# Tuning a minibinder against an AsnC/Lrp ligand-binding domain

The target, an AsnC/Lrp transcription regulator ligand-binding domain protein from Candidatus Woykebacteria: MVKAIVLIDCRVGKPTAVSSALRELMGHPKGNSSARVLAADSVTGPFDVIAAIESDTLDKIGQFVTDVIQNVDGVLRTETCLCLAA

The starting binder, 68 residues long: SSIRYVAELIDVAENSKGNELFLLKLTSPDGPPGYLILEMDNGKFYVHWYENADEDAVREEFRERVES

The two are predicted to dock like this:
């Protein structure tokens, strides 16, 4: 399993809606989802929302960021940090 | 306007409660690095943001939070 931290910038007024949309994906992949959401919160700091996701491969992490996270209404930019277990 | 950061994971640990903690270094073209300490707890994050911080001091803070 591969984990990633995704740092998310949002349009003004959107962080709570974005984090809520991502939290709806927590717990289990639905259908053919490439990753599962472990956590998502709106935050104060250099980014507006932070999410943790998990999947089988690095490619599936990238697909989920591109196909799911970046398509949530209000998401402007994302930065992904891969958490490779030692 | 938003600053575009490049994020790097520089440490990962698990505290005695079984929660994972992450130390991120954020760099930008406009200034010194900033740091995020994240603790993931039951689908939530506890977030600590450090600006203009000495990296050794942030690593000590991270270690202290891991050991709490």
């Amino acid at each position: 399993m591969v984990k990633a931290i995704v740092l998310i910038d949002c349009r003004v007024g959107k962080p709570t809606a974005v984090s809520s949309a991502l939290r709806e994906l927590m717990g289990h992949p639905k259908g053919n989802s490439s990753a599962r959401v472990l956590a998502a919160d709106s935050v104060t700091g250099p980014f507006d929302v932070i999410a943790a996701i998990e999947s089988d491969t690095l490619d599936k992490i990238g697909q989920f960021v591109t196909d799911v996270i970046q398509n949530v209404d209000g998401v402007l930019r994302t930065e992904t940090c891969l958490c490779l277990a030692a | 306007s938003s600053i575009r950061y490049v994020a790097e994971l520089i440490d990962v640990a698990e505290n005695s409660k079984g929660n994972e903690l992450f130390l991120l270094k954020l760099t930008s073209p406009d200034g010194p690095p900033g740091y995020l300490i994240l603790e993931m707890d039951n689908g939530k994050f506890y977030v600590h943001w450090y600006e203009n911080a000495d990296e050794d001091a942030v690593r000590e803070e991270f270690r202290e939070r891991v050991e709490s």

The site is largely a face of the target's β-strands, including Ile5, Leu7, Ala39, Ile50 and Cys81. Loops contribute Val43, Pro46, Phe47 and Cys83, and the charged residues include Lys3, Arg23, Asp41, Arg77 and Glu79. The binder covers this surface with four strands and their neighboring loops.

Every structure here is computed, and every verdict on binding comes from a prediction of the interface, not a measurement. Each design is made from the running best and compared with it. Residues belong to the binder unless assigned to the target.

## Design 1

The replacement is Leu9 to Met, on the first strand, where leucine touches target Cys83. Predicted affinity increases, and this becomes the running best. Methionine keeps that contact and also reaches target Ile5 and Cys81, so its longer, flexible chain probably fills the nonpolar patch more completely.

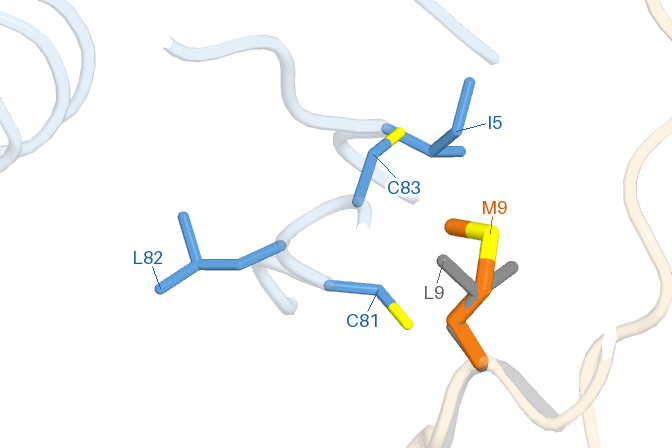
Leu9 to Met, with the old side chain in gray, the new one in orange, and target Ile5, Cys81, Leu82 and Cys83 in blue. Here and below, any dashes link polar atoms that lie close in one sampled model; only those that persist from model to model count as bonds in the text.

## Design 2

Arg4, a loop residue lying against the like-charged target Arg77, becomes Gln. Met9, which meets target Ile5, Cys81 and Cys83, becomes Tyr. The calculation strongly disfavors the pair and finds no reliable binding arrangement. A rigid phenol ring may not fit where methionine does, though either replacement could contribute.

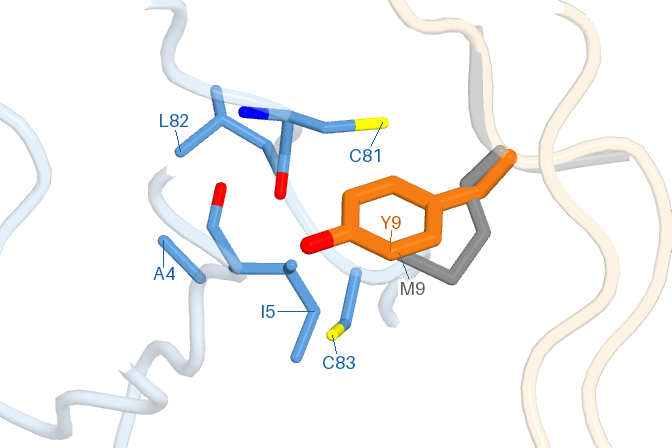
Met9 to Tyr, overlaid on the earlier pose near target Ile5, Cys81 and Cys83.

## Design 3

This design combines Tyr5 to Asn with Ala7 to Trp. Tyr5 rests on target Pro46 and Phe47, while Ala7 touches target Cys81 and makes a backbone hydrogen bond to target Glu79. It scores far below the running best. Trp7 spreads over target Leu7, Pro46, Phe47 and Glu79, but the hydrogen bond disappears and Asn5 finds no lasting partner. The added bulk may push the strand out of place.

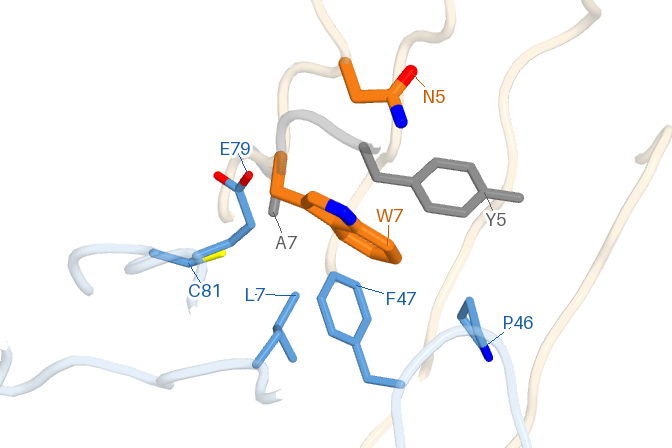
Ala7 to Trp and Tyr5 to Asn, with target Leu7, Pro46, Phe47 and Glu79.

## Design 4

Ala7, beside target Glu79 and Cys81, changes to Gly. Gly43, whose loop backbone hydrogen-bonds to target Arg23 and Ala40, changes to Asn. Predicted affinity decreases. Gly7 keeps the Glu79 bond but leaves Cys81, and Asn43 trades its hydrogen bonds for contact with target Met26. The loop may need glycine's backbone freedom to approach closely.

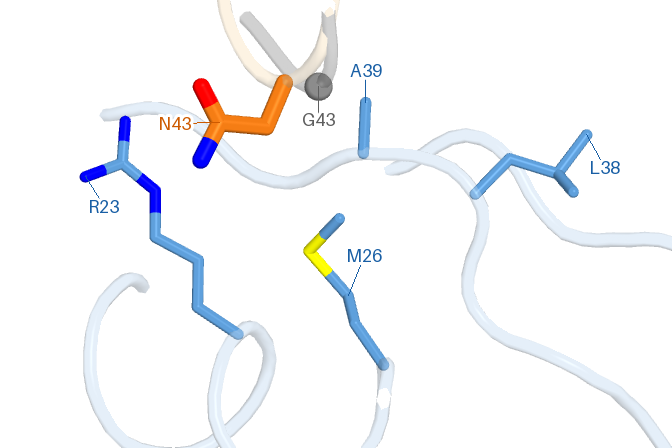
Gly43 to Asn, with target Arg23, Met26, Leu38 and Ala39.

## Design 5

The replacements are Leu36 to Val and Phe45 to Arg. Leu36 only grazes target Leu7 and Pro46. Phe45, on the fourth strand, sits among target Ile5, Ala39, Ile50, Ala51 and Ala52, with its backbone bonded to target Asp41. This is a much poorer predicted binder, and its placement is uncertain. Burying a charge in that nonpolar pocket is the likelier cause.

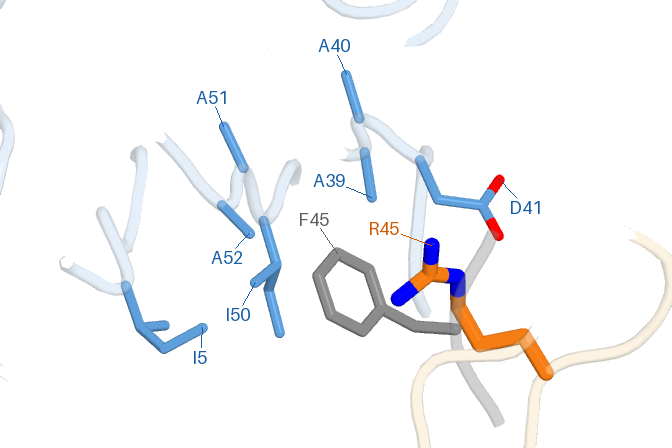
Phe45 to Arg, overlaid on the earlier pose near target Ile5, Ala39, Ile50 and Ala52.

## Design 6

Here Phe45 in that pocket becomes Glu, and Leu38, which touches target Ile5 and Ile50, becomes Phe. Together they are expected to reduce affinity sharply. No dependable complex emerges. A carboxylate would shed water without gaining a polar partner, and the larger residue 38 could add crowding.

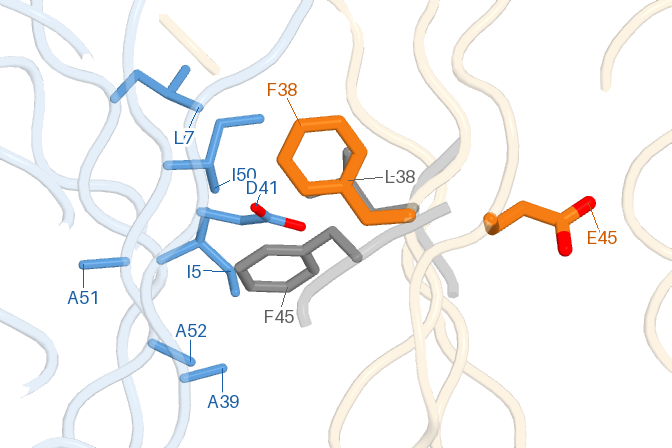
Phe45 to Glu and Leu38 to Phe, overlaid on the earlier pose near target Ile5, Leu7, Ala39 and Ile50.

## Design 7

Met40 to Gly alters a residue lying on target Leu38 and Ala39, and Lys44 to Glu alters one beside target Arg23 and Asp41. Predicted affinity falls steeply, leaving no trustworthy model of the interface. Glycine removes nonpolar surface and may loosen the third strand, while glutamate could repel Asp41. The two effects cannot be separated.

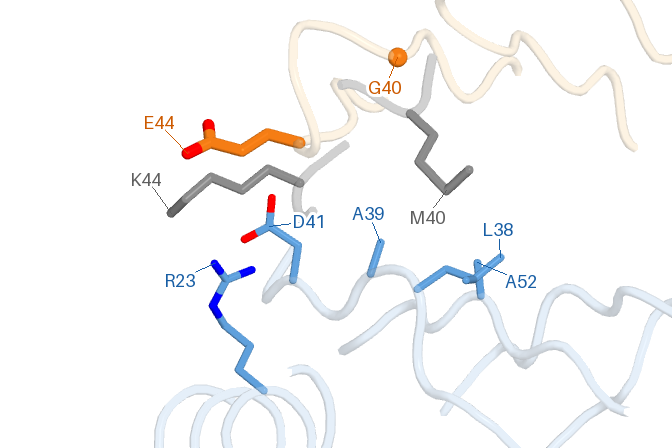
Lys44 to Glu and Met40 to Gly, overlaid on the earlier pose near target Arg23, Leu38, Ala39 and Asp41.

## Design 8

Ser2, which has no persistent target contact, becomes Asn. Leu24, on the second strand against target Leu7 and Cys81, becomes Ile. The calculation favors this design, and both replacements carry forward. Ile24 keeps Cys81 and shifts from Leu7 to target Ile5, while Leu36 settles onto Leu7. Asn2 brushes target Arg77, which gains a backbone hydrogen bond with Ser1. Isoleucine's branched shape suits strands, but either change could be responsible.

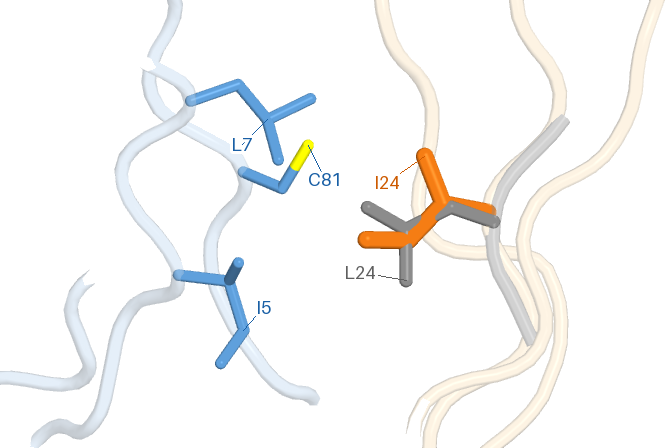
Leu24 to Ile, with target Ile5, Leu7 and Cys81.

## Design 9

This design pairs Ala7 to Met, against target Glu79 and Cys81, with Val12 to Asn, at the fringe of target Leu84. It is strongly disfavored by the calculation. Met7 adds contacts with target Leu7 and Thr80, and Asn12 bonds to the Leu84 backbone. However, Phe45 loses target Ile5 and Ser1 loses target Arg77. As with tryptophan, a large residue 7 may disturb how the binder sits.

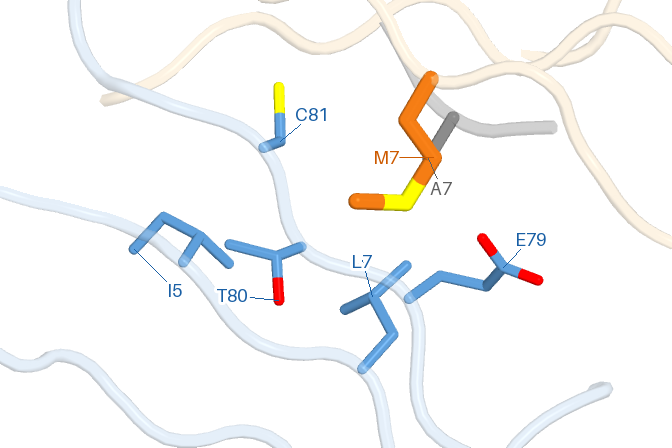
Ala7 to Met, with target Leu7, Glu79, Thr80 and Cys81.

## Design 10

Phe22, touching target Ile5 and Cys83, becomes Leu, and Phe45, in the pocket by target Ala39 and Ile50, becomes Tyr. The result scores far below the running best and cannot be placed on the target with confidence. The pocket may not accept even a hydroxyl, or the smaller Leu22 may leave a gap.

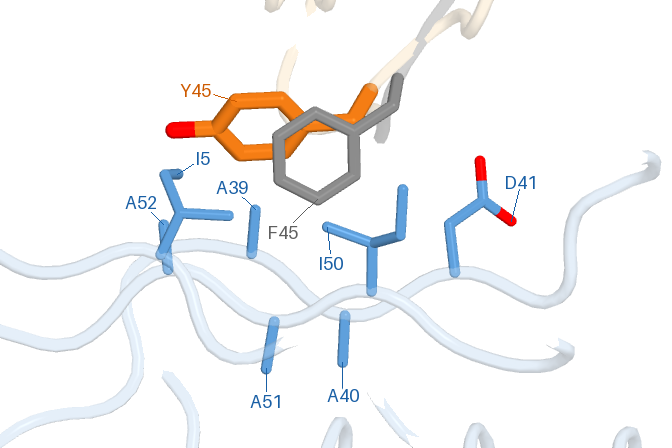
Phe45 to Tyr, overlaid on the earlier pose near target Ala39, Ile50, Ala51 and Ala52.

## Design 11

Glu20 to Arg reverses the charge of a second-strand residue that forms a salt bridge with target Lys3. The replacement is expected to reduce affinity. Arg20 now puts a positive charge next to the lysine, and since nothing else is replaced, attraction turning into repulsion is a straightforward reading.

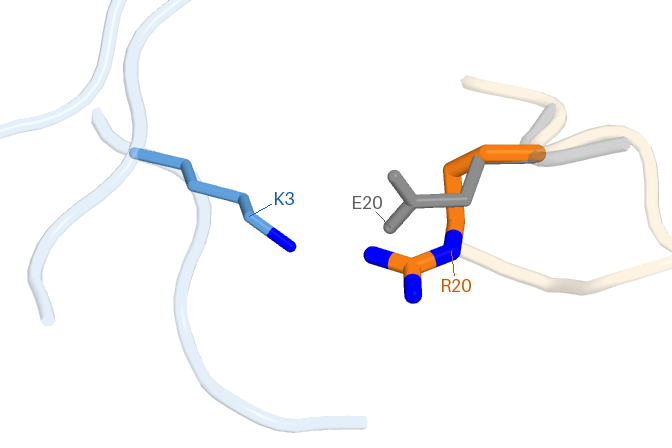
Glu20 to Arg, with target Lys3.

## Design 12

Ser1, linked to target Arg77 by a backbone hydrogen bond, becomes Asp, and Trp49, resting on target Pro46, becomes Leu. Predicted affinity decreases greatly. Asp1 loses the bond and lies just within reach of the acidic target Asp9. Leu49 still touches Pro46, but Leu36 and Val47 lose nearby contacts. The broad indole may help seat this edge, though the new charge could also matter.

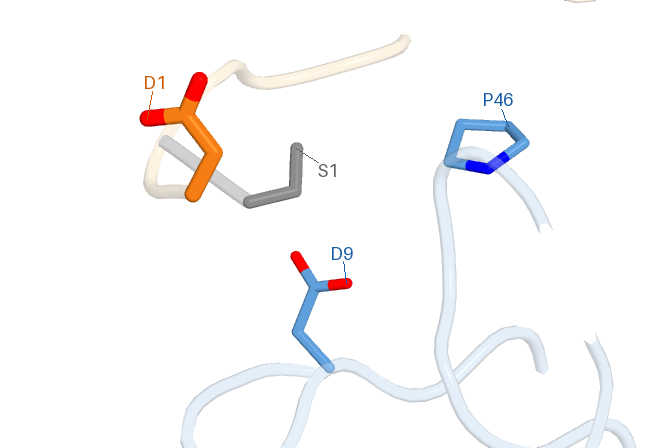
Ser1 to Asp, with target Asp9 and Pro46.

## Design 13

Arg4, without a stable target contact in the running best, changes to Gly, and Trp49, on target Pro46, changes to His. The combination is a poorer predicted binder. His49 stays on Pro46, while Ser1 loses its bond to target Arg77. A smaller ring may cover the proline less well, and glycine may loosen the N-terminus.

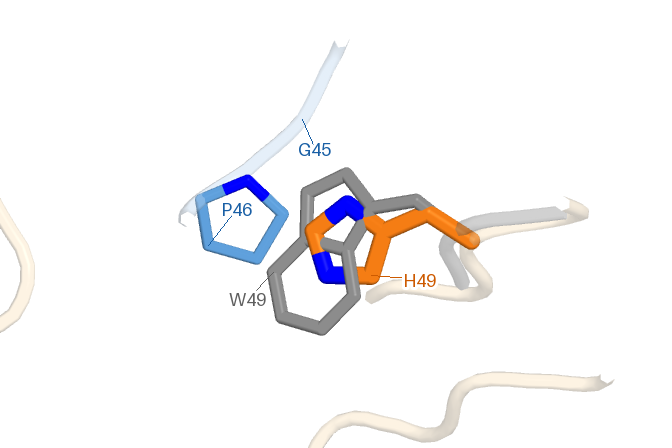
Trp49 to His, with target Gly45 and Pro46.

## Design 14

Arg4 to Gln, at that loosely engaged position, accompanies Glu20 to His, at the salt bridge with target Lys3. The calculation disfavors them. His20 only skims the lysine, Gln4 only skims target Arg77, and the Ser1 hydrogen bond is gone. The missing salt bridge fits design 11. Gln4 permits a defined complex here, which points toward Tyr9 as the larger problem in design 2.

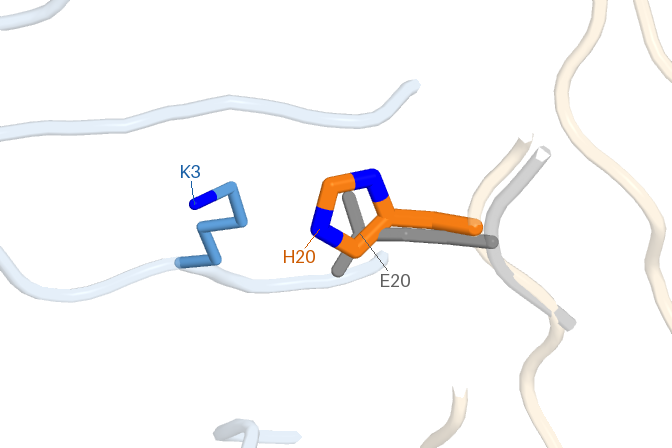
Glu20 to His, with target Lys3.

## Design 15

Met9, spanning target Ile5, Cys81, Leu82 and Cys83, becomes Ile. Val47, on the fourth strand against target Val43, becomes Ala. A large loss of affinity is predicted. Ile9 retains only the cysteines, falling short of Ile5 as leucine did, while Ala47 meets Val43 with less surface. Both replacements plausibly thin the nonpolar packing.

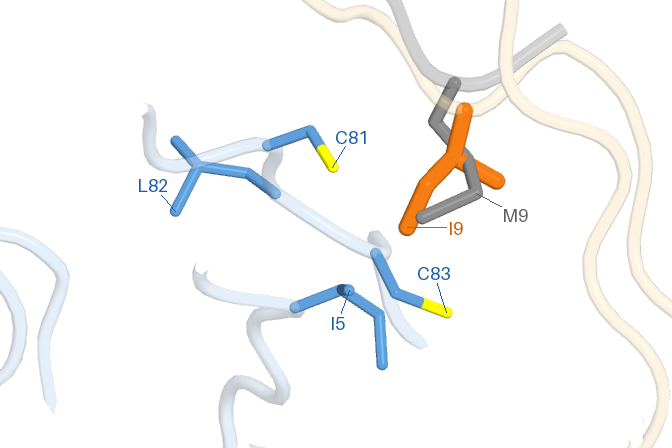
Met9 to Ile, with target Ile5, Cys81, Leu82 and Cys83.

## Design 16

The replacements are Tyr5 to Arg, over target Pro46 and Phe47, and Asp54 to Thr, in a loop with no sustained target contact. This design scores below the running best. Arg5 forms a salt bridge with target Asp9, bonds to the Pro46 backbone and still touches Phe47, while Thr54 remains unengaged. Exposed polar links may not repay the loss of a ring against proline.

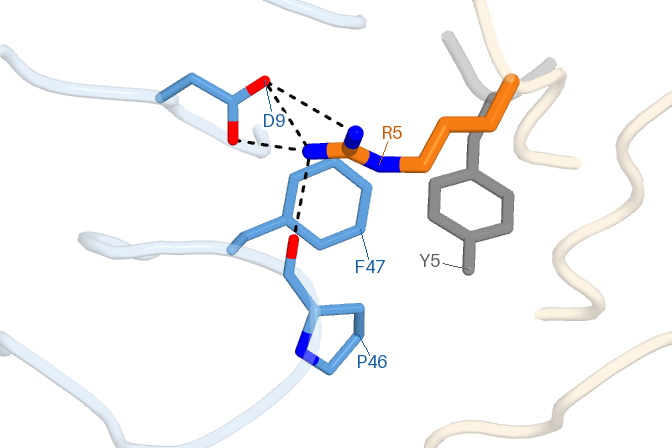
Tyr5 to Arg, with target Asp9, Pro46 and Phe47.

## Design 17

Ala7, against target Glu79 and Cys81, becomes Gly, and Lys44, touching target Asp41 near target Arg23, becomes Arg. The pair is expected to enhance affinity and becomes the running best. Gly7 preserves the backbone bond to Glu79. Arg44 forms a salt bridge with Asp41 and lies against Arg23 despite their like charges, as flat guanidinium groups can. That bridge is a plausible source of the gain, though it is not isolated. Gly7's presence here also suggests that Asn43 was the liability in design 4.

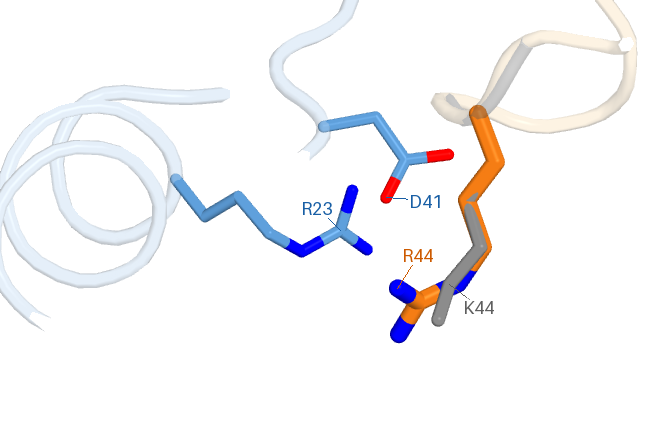
Lys44 to Arg, with target Arg23 and Asp41.

## Design 18

Val6, marginally touching target Glu79, becomes His, and Phe45, in its nonpolar pocket, becomes Leu. Predicted affinity is essentially unchanged, so neither is kept. His6 remains peripheral. Leu45 loses target Ile5 and Ala52 but keeps target Ala39, Ile50, Ala51 and the backbone bond to Asp41. The pocket apparently cares more about nonpolar character than about an aromatic ring.

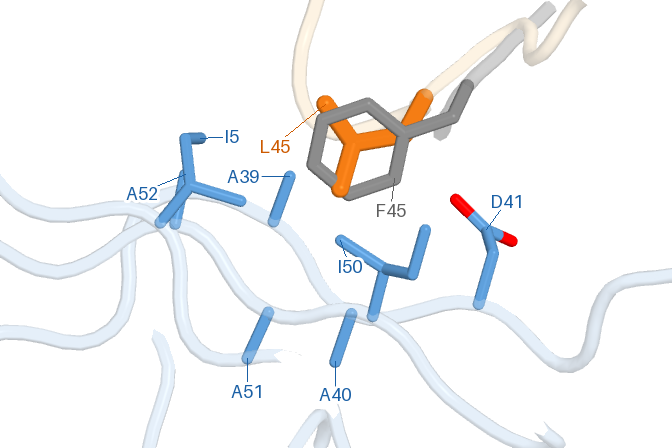
Phe45 to Leu, with target Ile5, Ala39, Asp41, Ile50, Ala51 and Ala52.

## The overall best

Design 17 is a far better predicted binder than the start, with a confidently modelled interface. It carries Ser2 to Asn, Ala7 to Gly, Leu9 to Met, Leu24 to Ile and Lys44 to Arg.

Its sequence: SNIRYVGEMIDVAENSKGNELFLIKLTSPDGPPGYLILEMDNGRFYVHWYENADEDAVREEFRERVES

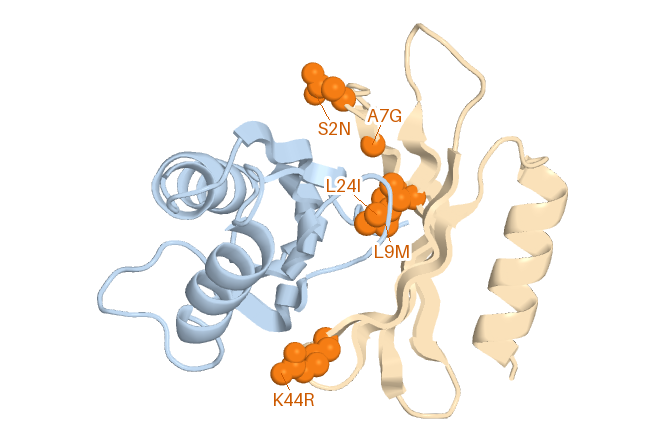
The final complex, with the target in pale blue, the binder in pale orange and the side chains that differ from the start as orange spheres.

## What this target wants

The predictions favor a close-fitting nonpolar center. Met9, Phe22, Ile24 and Leu38 converge on target Ile5, with methionine's reach preferred at position 9. Position 45 suits Phe or Leu in the pocket by target Ala39 and Ile50. Tyr5 and Trp49 supply broad rings against target Pro46, while Met40 and Val47 extend the packing.

Around that center, they favor a small residue 7 and Gly43, both hydrogen-bonding through the backbone, along with Glu20 opposite target Lys3 and Arg44 opposite target Asp41.

They argue against bulk at position 7, charge or a hydroxyl at 45, shrinking the nonpolar side chains at the edges, and giving up the acid at 20. Only the Met9 and Arg20 results come from single replacements, so the other preferences are inferred from pairs.